Tuning a helical minibinder against TonB

The target was protein TonB from Piscirickettsiaceae, possibly a single domain of it: MAEQINAEALYINKLAHYLATLAQNHYPKRAKRRHQQGEVTLQFTLHPDGYISNLSIVKPAHFESLNEATLNIIRHTMAYQYTPFPKEMRQKPKTIQVPIEYILR

The starting design was a 75-residue minibinder: MTEKEFSKIANEVVKEYEAELKKKGKKISSSQDLFNVGDRIVERAERLGYKRSSVLKHLPKFMKKMDKKLDELDD

Predicted structure:
Amino acid sequence: MAEQINAEALYINKLAHYLATLAQNHYPKRAKRRHQQGEVTLQFTLHPDGYISNLSIVKPAHFESLNEATLNIIRHTMAYQYTPFPKEMRQKPKTIQVPIEYILR
Amino acid sequence: MTEKEFSKIANEVVKEYEAELKKKGKKISSSQDLFNVGDRIVERAERLGYKRSSVLKHLPKFMKKMDKKLDELDD
Repeated sequence: MAEQINAEALYINKLAHYLATLAQNHYPKRAKRRHQQGEVTLQFTLHPDGYISNLSIVKPAHFESLNEATLNIIRHTMAYQYTPFPKEMRQKPKTIQVPIEYILR
Repeated sequence: MTEKEFSKIANEVVKEYEAELKKKGKKISSSQDLFNVGDRIVERAERLGYKRSSVLKHLPKFMKKMDKKLDELDD
């Protein structure tokens, strides 16, 4: 069955959700007060042990504070680490792009 | 990996990165620079035979020190 493909999709979806939560929690206060919104698209490599490498911004937000906050999530808050790949997932490094949205509702 | 072994590698990487930027008239000034430094530290340590898990035990503390220095320059 397609359980390995499902495991990868679930892992990546959980990571994207976690990043979205961290972005809202670390929304720069000045940007929030000034109603500055946007989207930062990151590219990075996930490793089977959870290590994150080769981070870059492939599509920056208009407001630089959002770009810096997003980089700080990976570098500082996550400290280059997420959870290891589950056993059902292919145990090979994978490069992904993740859009991270800063929005006020 | 000991704290001394890590610090030797980390300081060498920072010096080299700073020298590369200085040739372009630049300084370490951004979170991207700090991420790049962290990447290089891990890569060098692995090339020297240290396990990534051992390197990552030391890296966050070192990067927090660099964060503090960067924040102080913004004032």

The site on the target spanned strand residues H47, Y51, I52, S53 and S56, helical residues L71, N72, I74, R75 and H76, and loop residues D49, N54, L55, A79, Y80 and Q81. The binder met it with helices 2 and 3. All structures and outcomes here were computed, and none was measured. Substitutions always refer to the binder, and each step was made on, and compared with, the best design so far.

1. R52K was predicted to weaken binding. In helix 3, R52 had formed a salt bridge with target D49 and rested against target Y51, whereas the variant could not be placed with confidence. Lysine keeps the charge but lacks arginine's flat guanidinium group, which may have mattered in this setting. R52 stayed.

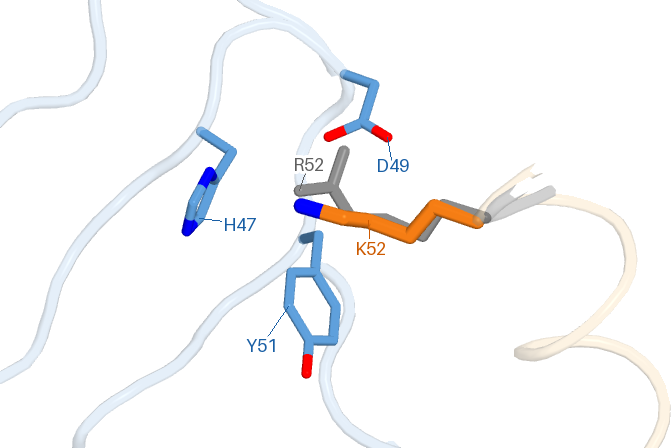
R52K overlaid on the earlier pose near target H47, D49 and Y51, with the old side chain gray, the new one orange and target residues blue. Each close-up shows one of several predicted models, with close polar atoms joined by dashes; some don't hold up in repeat predictions, and the text doesn't count them.

2. D67N scored far above the starting design. The aspartate in helix 3 had made a salt bridge with target R75. The asparagine hydrogen-bonded to both the side chain and backbone of R75 and lay against target H76, while binder D71 picked up a salt bridge to R75. An amide can donate as well as accept hydrogen bonds, which probably suited this spot. Some contacts were lost, including the bond from binder S31 to target E68, but D67N was carried forward.

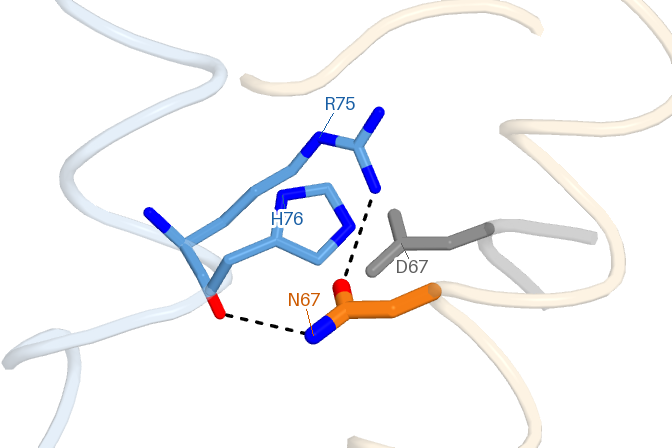
D67N beside target R75 and H76.

3. R52V/D71E ranked much lower, with no reliable pose. Valine could not replace the salt bridge from R52 to target D49. Glutamate lengthened a helix 3 side chain that already reached target R75 and H76. Either could have been responsible, and both were dropped.

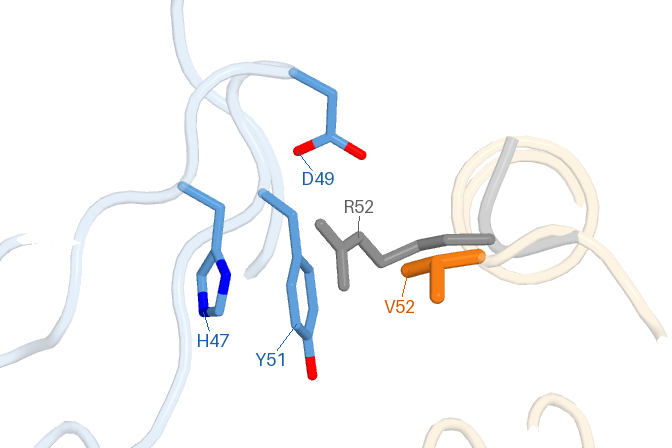
R52V overlaid on the earlier pose near target H47, D49 and Y51.

4. With G38A/P60K, predicted affinity was higher. G38 in helix 2 had only grazed target Y51 and Y80, while alanine settled against Y80. Position 60 in helix 3 had no consistent target contact before or after. The added methyl may have filled a gap, and replacing glycine and proline may have steadied the helices. The pair was kept, though the credit could not be divided.

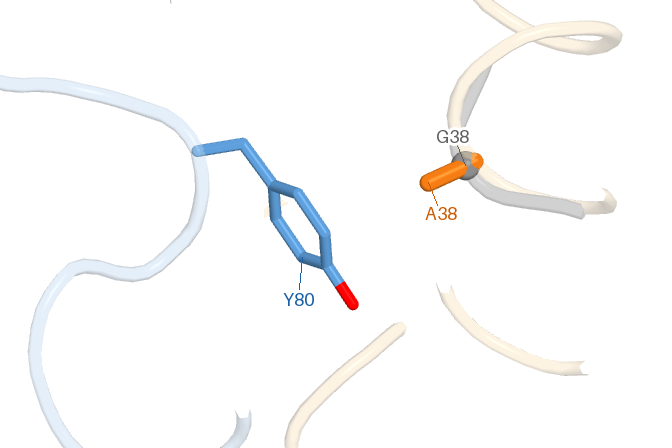
G38A beside target Y80.

5. R40Q left the ranking essentially unchanged. Neither residue at this helix 2 position engaged the target consistently, which probably explains why losing the charge mattered little. R40 was retained.

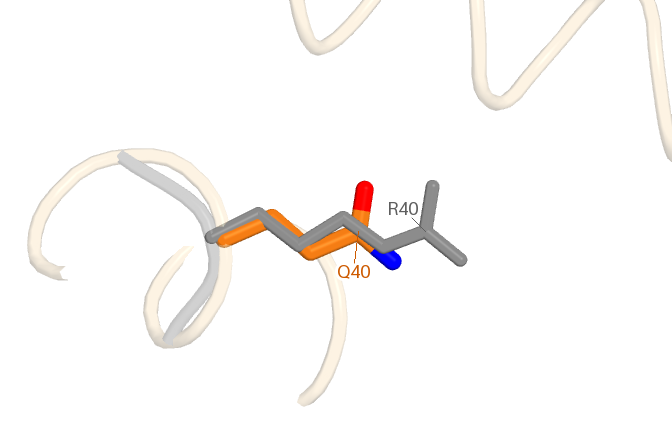
R40Q, with no target residue near enough to draw.

6. S7D/K51S scored about level with the best design so far. Binder positions 7, in helix 1, and 51, in a loop, made no lasting contact with the target in either form. Neither substitution was adopted.

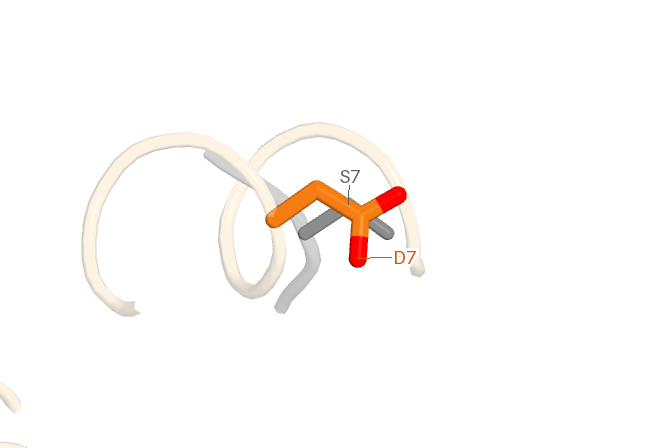
S7D, with no target residue close enough to show.

7. V42W/R52S was predicted to boost binding. V42 in helix 2 had touched only target Y51, but tryptophan spread across target H47, D49 and Y51 and hydrogen-bonded to D49. Serine gave up the salt bridge of R52 while still touching D49. Binder A38 and D39 also gained hydrogen bonds to target Y51, although a few packing contacts elsewhere disappeared. The indole ring seemed to take over the patch that arginine had covered. This became the best design so far.

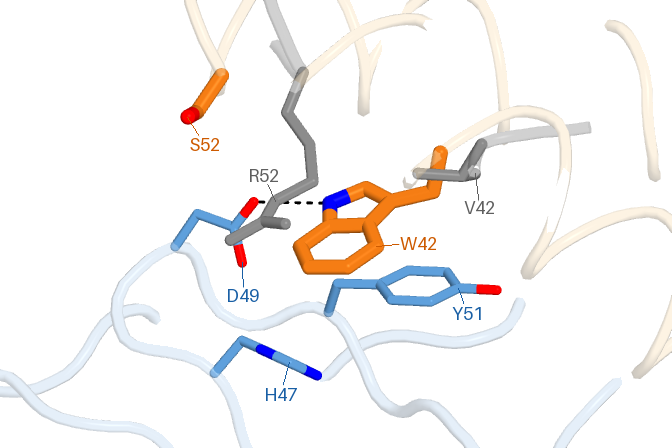
V42W/R52S beside target H47, D49 and Y51.

8. R40Q/S52R fell far below that design and had no dependable pose. Position 40 had been indifferent in step 5, so suspicion rested on the arginine, which replaced the small serine next to target D49. The pair was discarded.

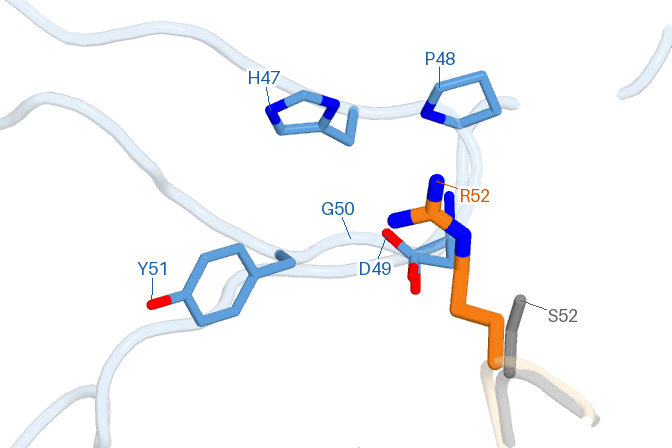
S52R overlaid on the earlier pose near target H47, P48, D49, G50 and Y51.

9. For K51S/S52R, predicted affinity was much lower, and the binder's placement was uncertain. Binder K51 had no regular target contact, and its replacement had been tolerated in step 6. Arginine at 52 was again the likelier cause, perhaps because W42 now occupied its former patch. Neither change was kept.

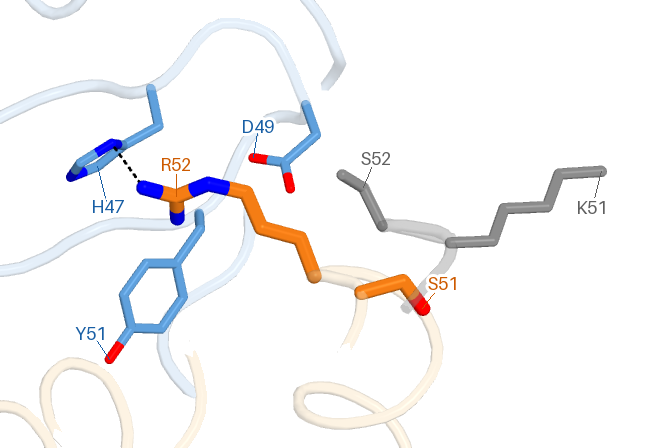
K51S/S52R near target H47, D49 and Y51.

10. S31K/L70I was predicted to diminish binding sharply, and no convincing complex emerged. S31 in helix 2 had sat against target L71 and hydrogen-bonded to target R75, which L70 in helix 3 only brushed. A long, positive lysine could have crowded or repelled R75, but a contribution from isoleucine could not be excluded. Both were rejected.

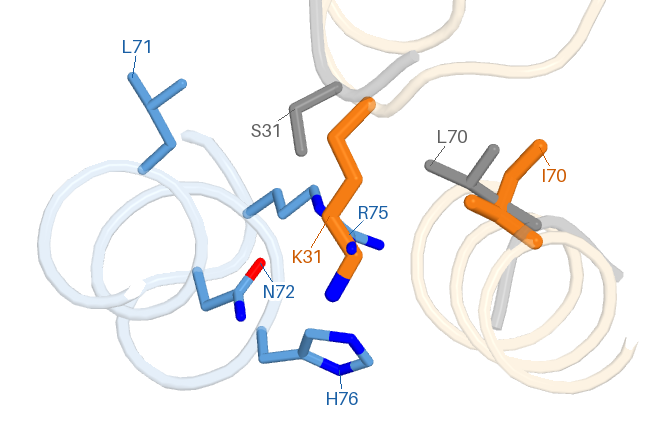
S31K/L70I overlaid on the earlier pose near target L71, N72, R75 and H76.

11. V37I/S52R ranked far lower and gave no trustworthy pose. V37 in helix 2 had no persistent target contact, whereas S52 touched target D49. The result resembled the earlier returns to arginine and so revealed little about isoleucine. The pair was set aside.

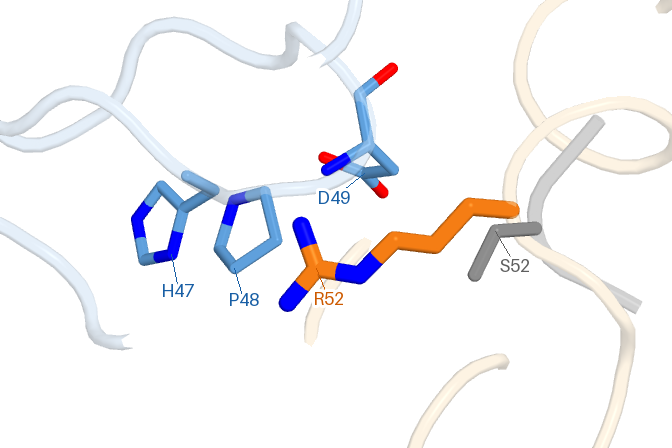
S52R overlaid on the earlier pose near target H47, P48 and D49.

12. L56N/L59V scored far below the best design so far, with its pose unresolved. Both helix 3 leucines had leaned on target Y51, and binder L56 also reached target D49 and Q81. A polar asparagine and a shorter valine presumably covered the tyrosine ring less well, though their effects were not separated. The leucines stayed.

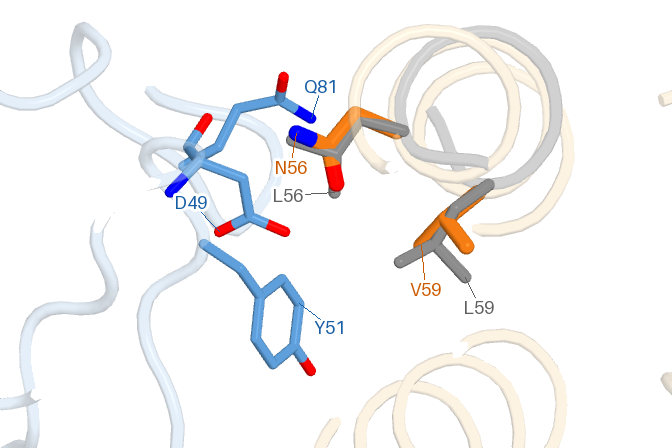
L56N/L59V overlaid on the earlier pose near target D49, Y51 and Q81.

13. W42V was predicted to weaken binding greatly. Valine still touched target Y51 but lost the packing on target H47 and D49 and the hydrogen bond to D49. This single reversal indicated that, with serine at 52, the large ring was needed to cover the patch. W42 was retained.

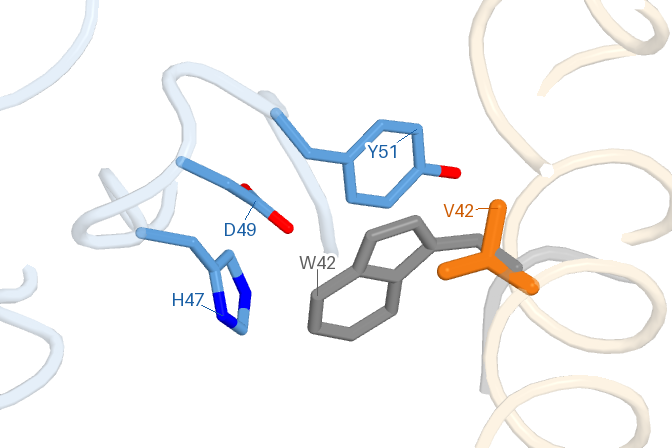
W42V beside target H47, D49 and Y51.

14. S7D alone made no appreciable difference to predicted affinity. As in step 6, this helix 1 position formed no stable contact with the target, and serine was left in place.

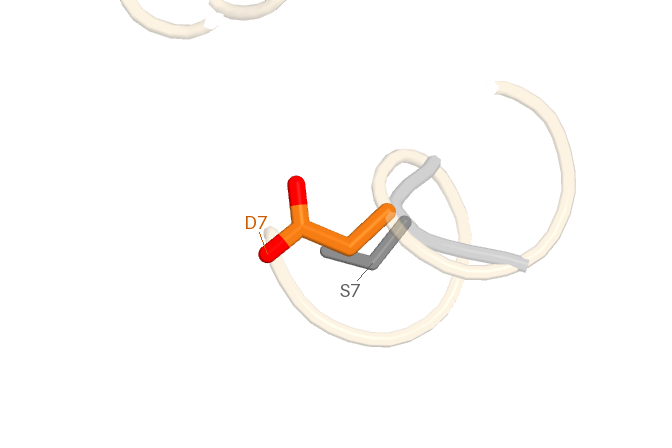
S7D, with no target residue within drawing range.

15. S52R on its own ranked much lower. The serine's contact with target D49 gave way to a complex that could not be modelled confidently, so this substitution was enough to account for steps 8, 9 and 11. Arginine had served beside V42, but beside W42 it probably competed for the same space. S52 stayed.

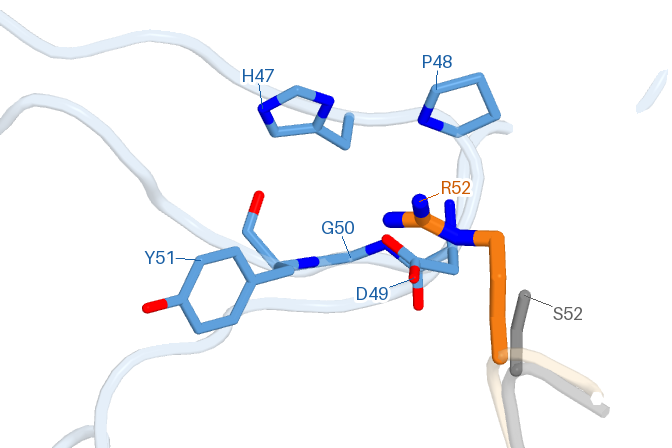
S52R overlaid on the earlier pose near target H47, P48, D49, G50 and Y51.

16. F35L lowered predicted affinity steeply and left the pose in doubt. F35 in helix 2 had nestled among target L55, L71, I74, R75 and Y80. Leucine is also hydrophobic, but it is smaller and lacks the flat ring, so it likely filled this pocket poorly. Phenylalanine was kept.

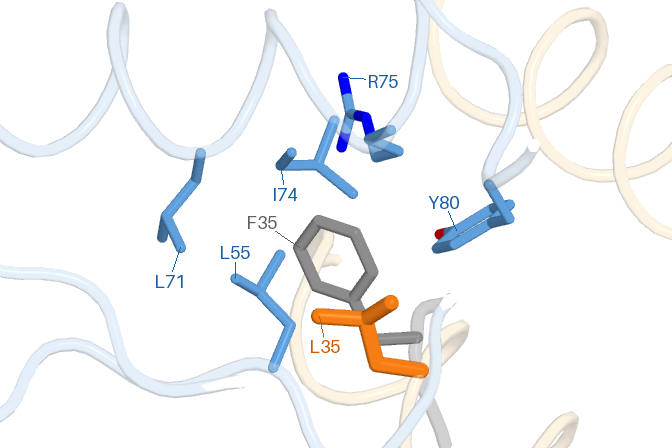
F35L among target L55, L71, I74, R75 and Y80.

17. E43A/S52R scored far lower, without a credible pose. E43 in helix 2 had not held any target contact. Because replacing the serine beside target D49 with arginine was so costly alone, the alanine could not be judged. Neither was carried forward.

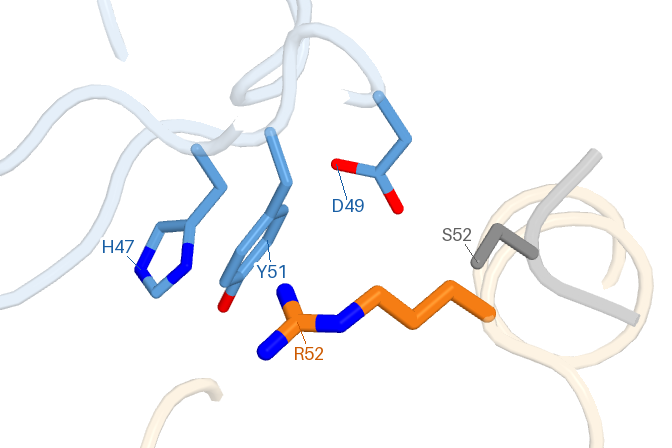
S52R near target H47, D49 and Y51.

18. W42V/K51S was predicted to diminish binding severely, and the binder found no well-defined position. The loss of tryptophan from target H47, D49 and Y51 was a sufficient explanation, as step 13 had shown. Changing binder K51, which had no firm target contact, offered no rescue, and the pair was dropped.

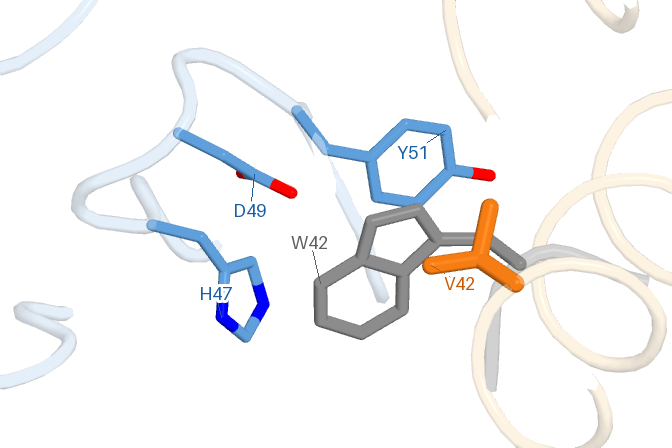
W42V overlaid on the earlier pose near target H47, D49 and Y51.

The best design overall came from step 7 and carried G38A/V42W/R52S/P60K/D67N. It ranked far above the start, and its interface was predicted with confidence: MTEKEFSKIANEVVKEYEAELKKKGKKISSSQDLFNVADRIWERAERLGYKSSSVLKHLKKFMKKMNKKLDELDD

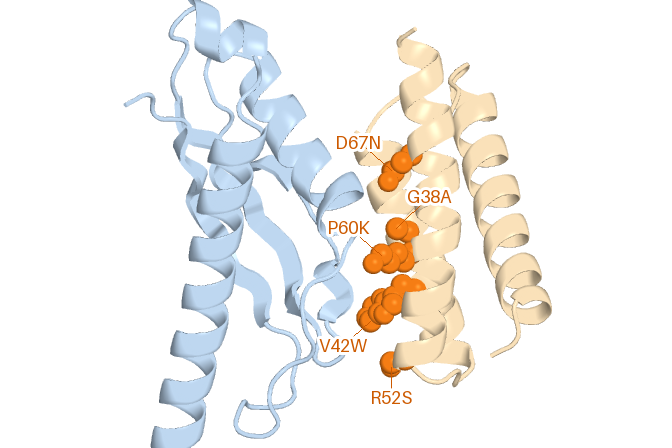
The whole final complex, with the target pale blue, the binder pale orange and side chains that differ from the start shown as orange spheres.

For this target, the predictions favored aromatic anchors on binder helix 2: F35 in the pocket lined by target L55, L71, I74, R75 and Y80, and W42 across target H47, D49 and Y51, paired with a small serine at binder position 52. They also favored an amide at binder position 67, hydrogen-bonding to target R75 and, in the final model, Y80. Binder Q32 and D39 added hydrogen bonds to the target backbone at L55 and N54, although neither was varied.

Other preferences rested on paired substitutions and were less certain. These were leucines at binder positions 56 and 59 against target Y51, alanine at 38 against target Y80 together with lysine at 60, and S31 and D71 as polar partners for target R75. Binder positions 7, 40 and 51 tolerated the changes tried but offered no gain. Above all, the predictions argued against shrinking either aromatic anchor, and against restoring arginine at 52 once tryptophan was at 42, even though it had once supplied a salt bridge.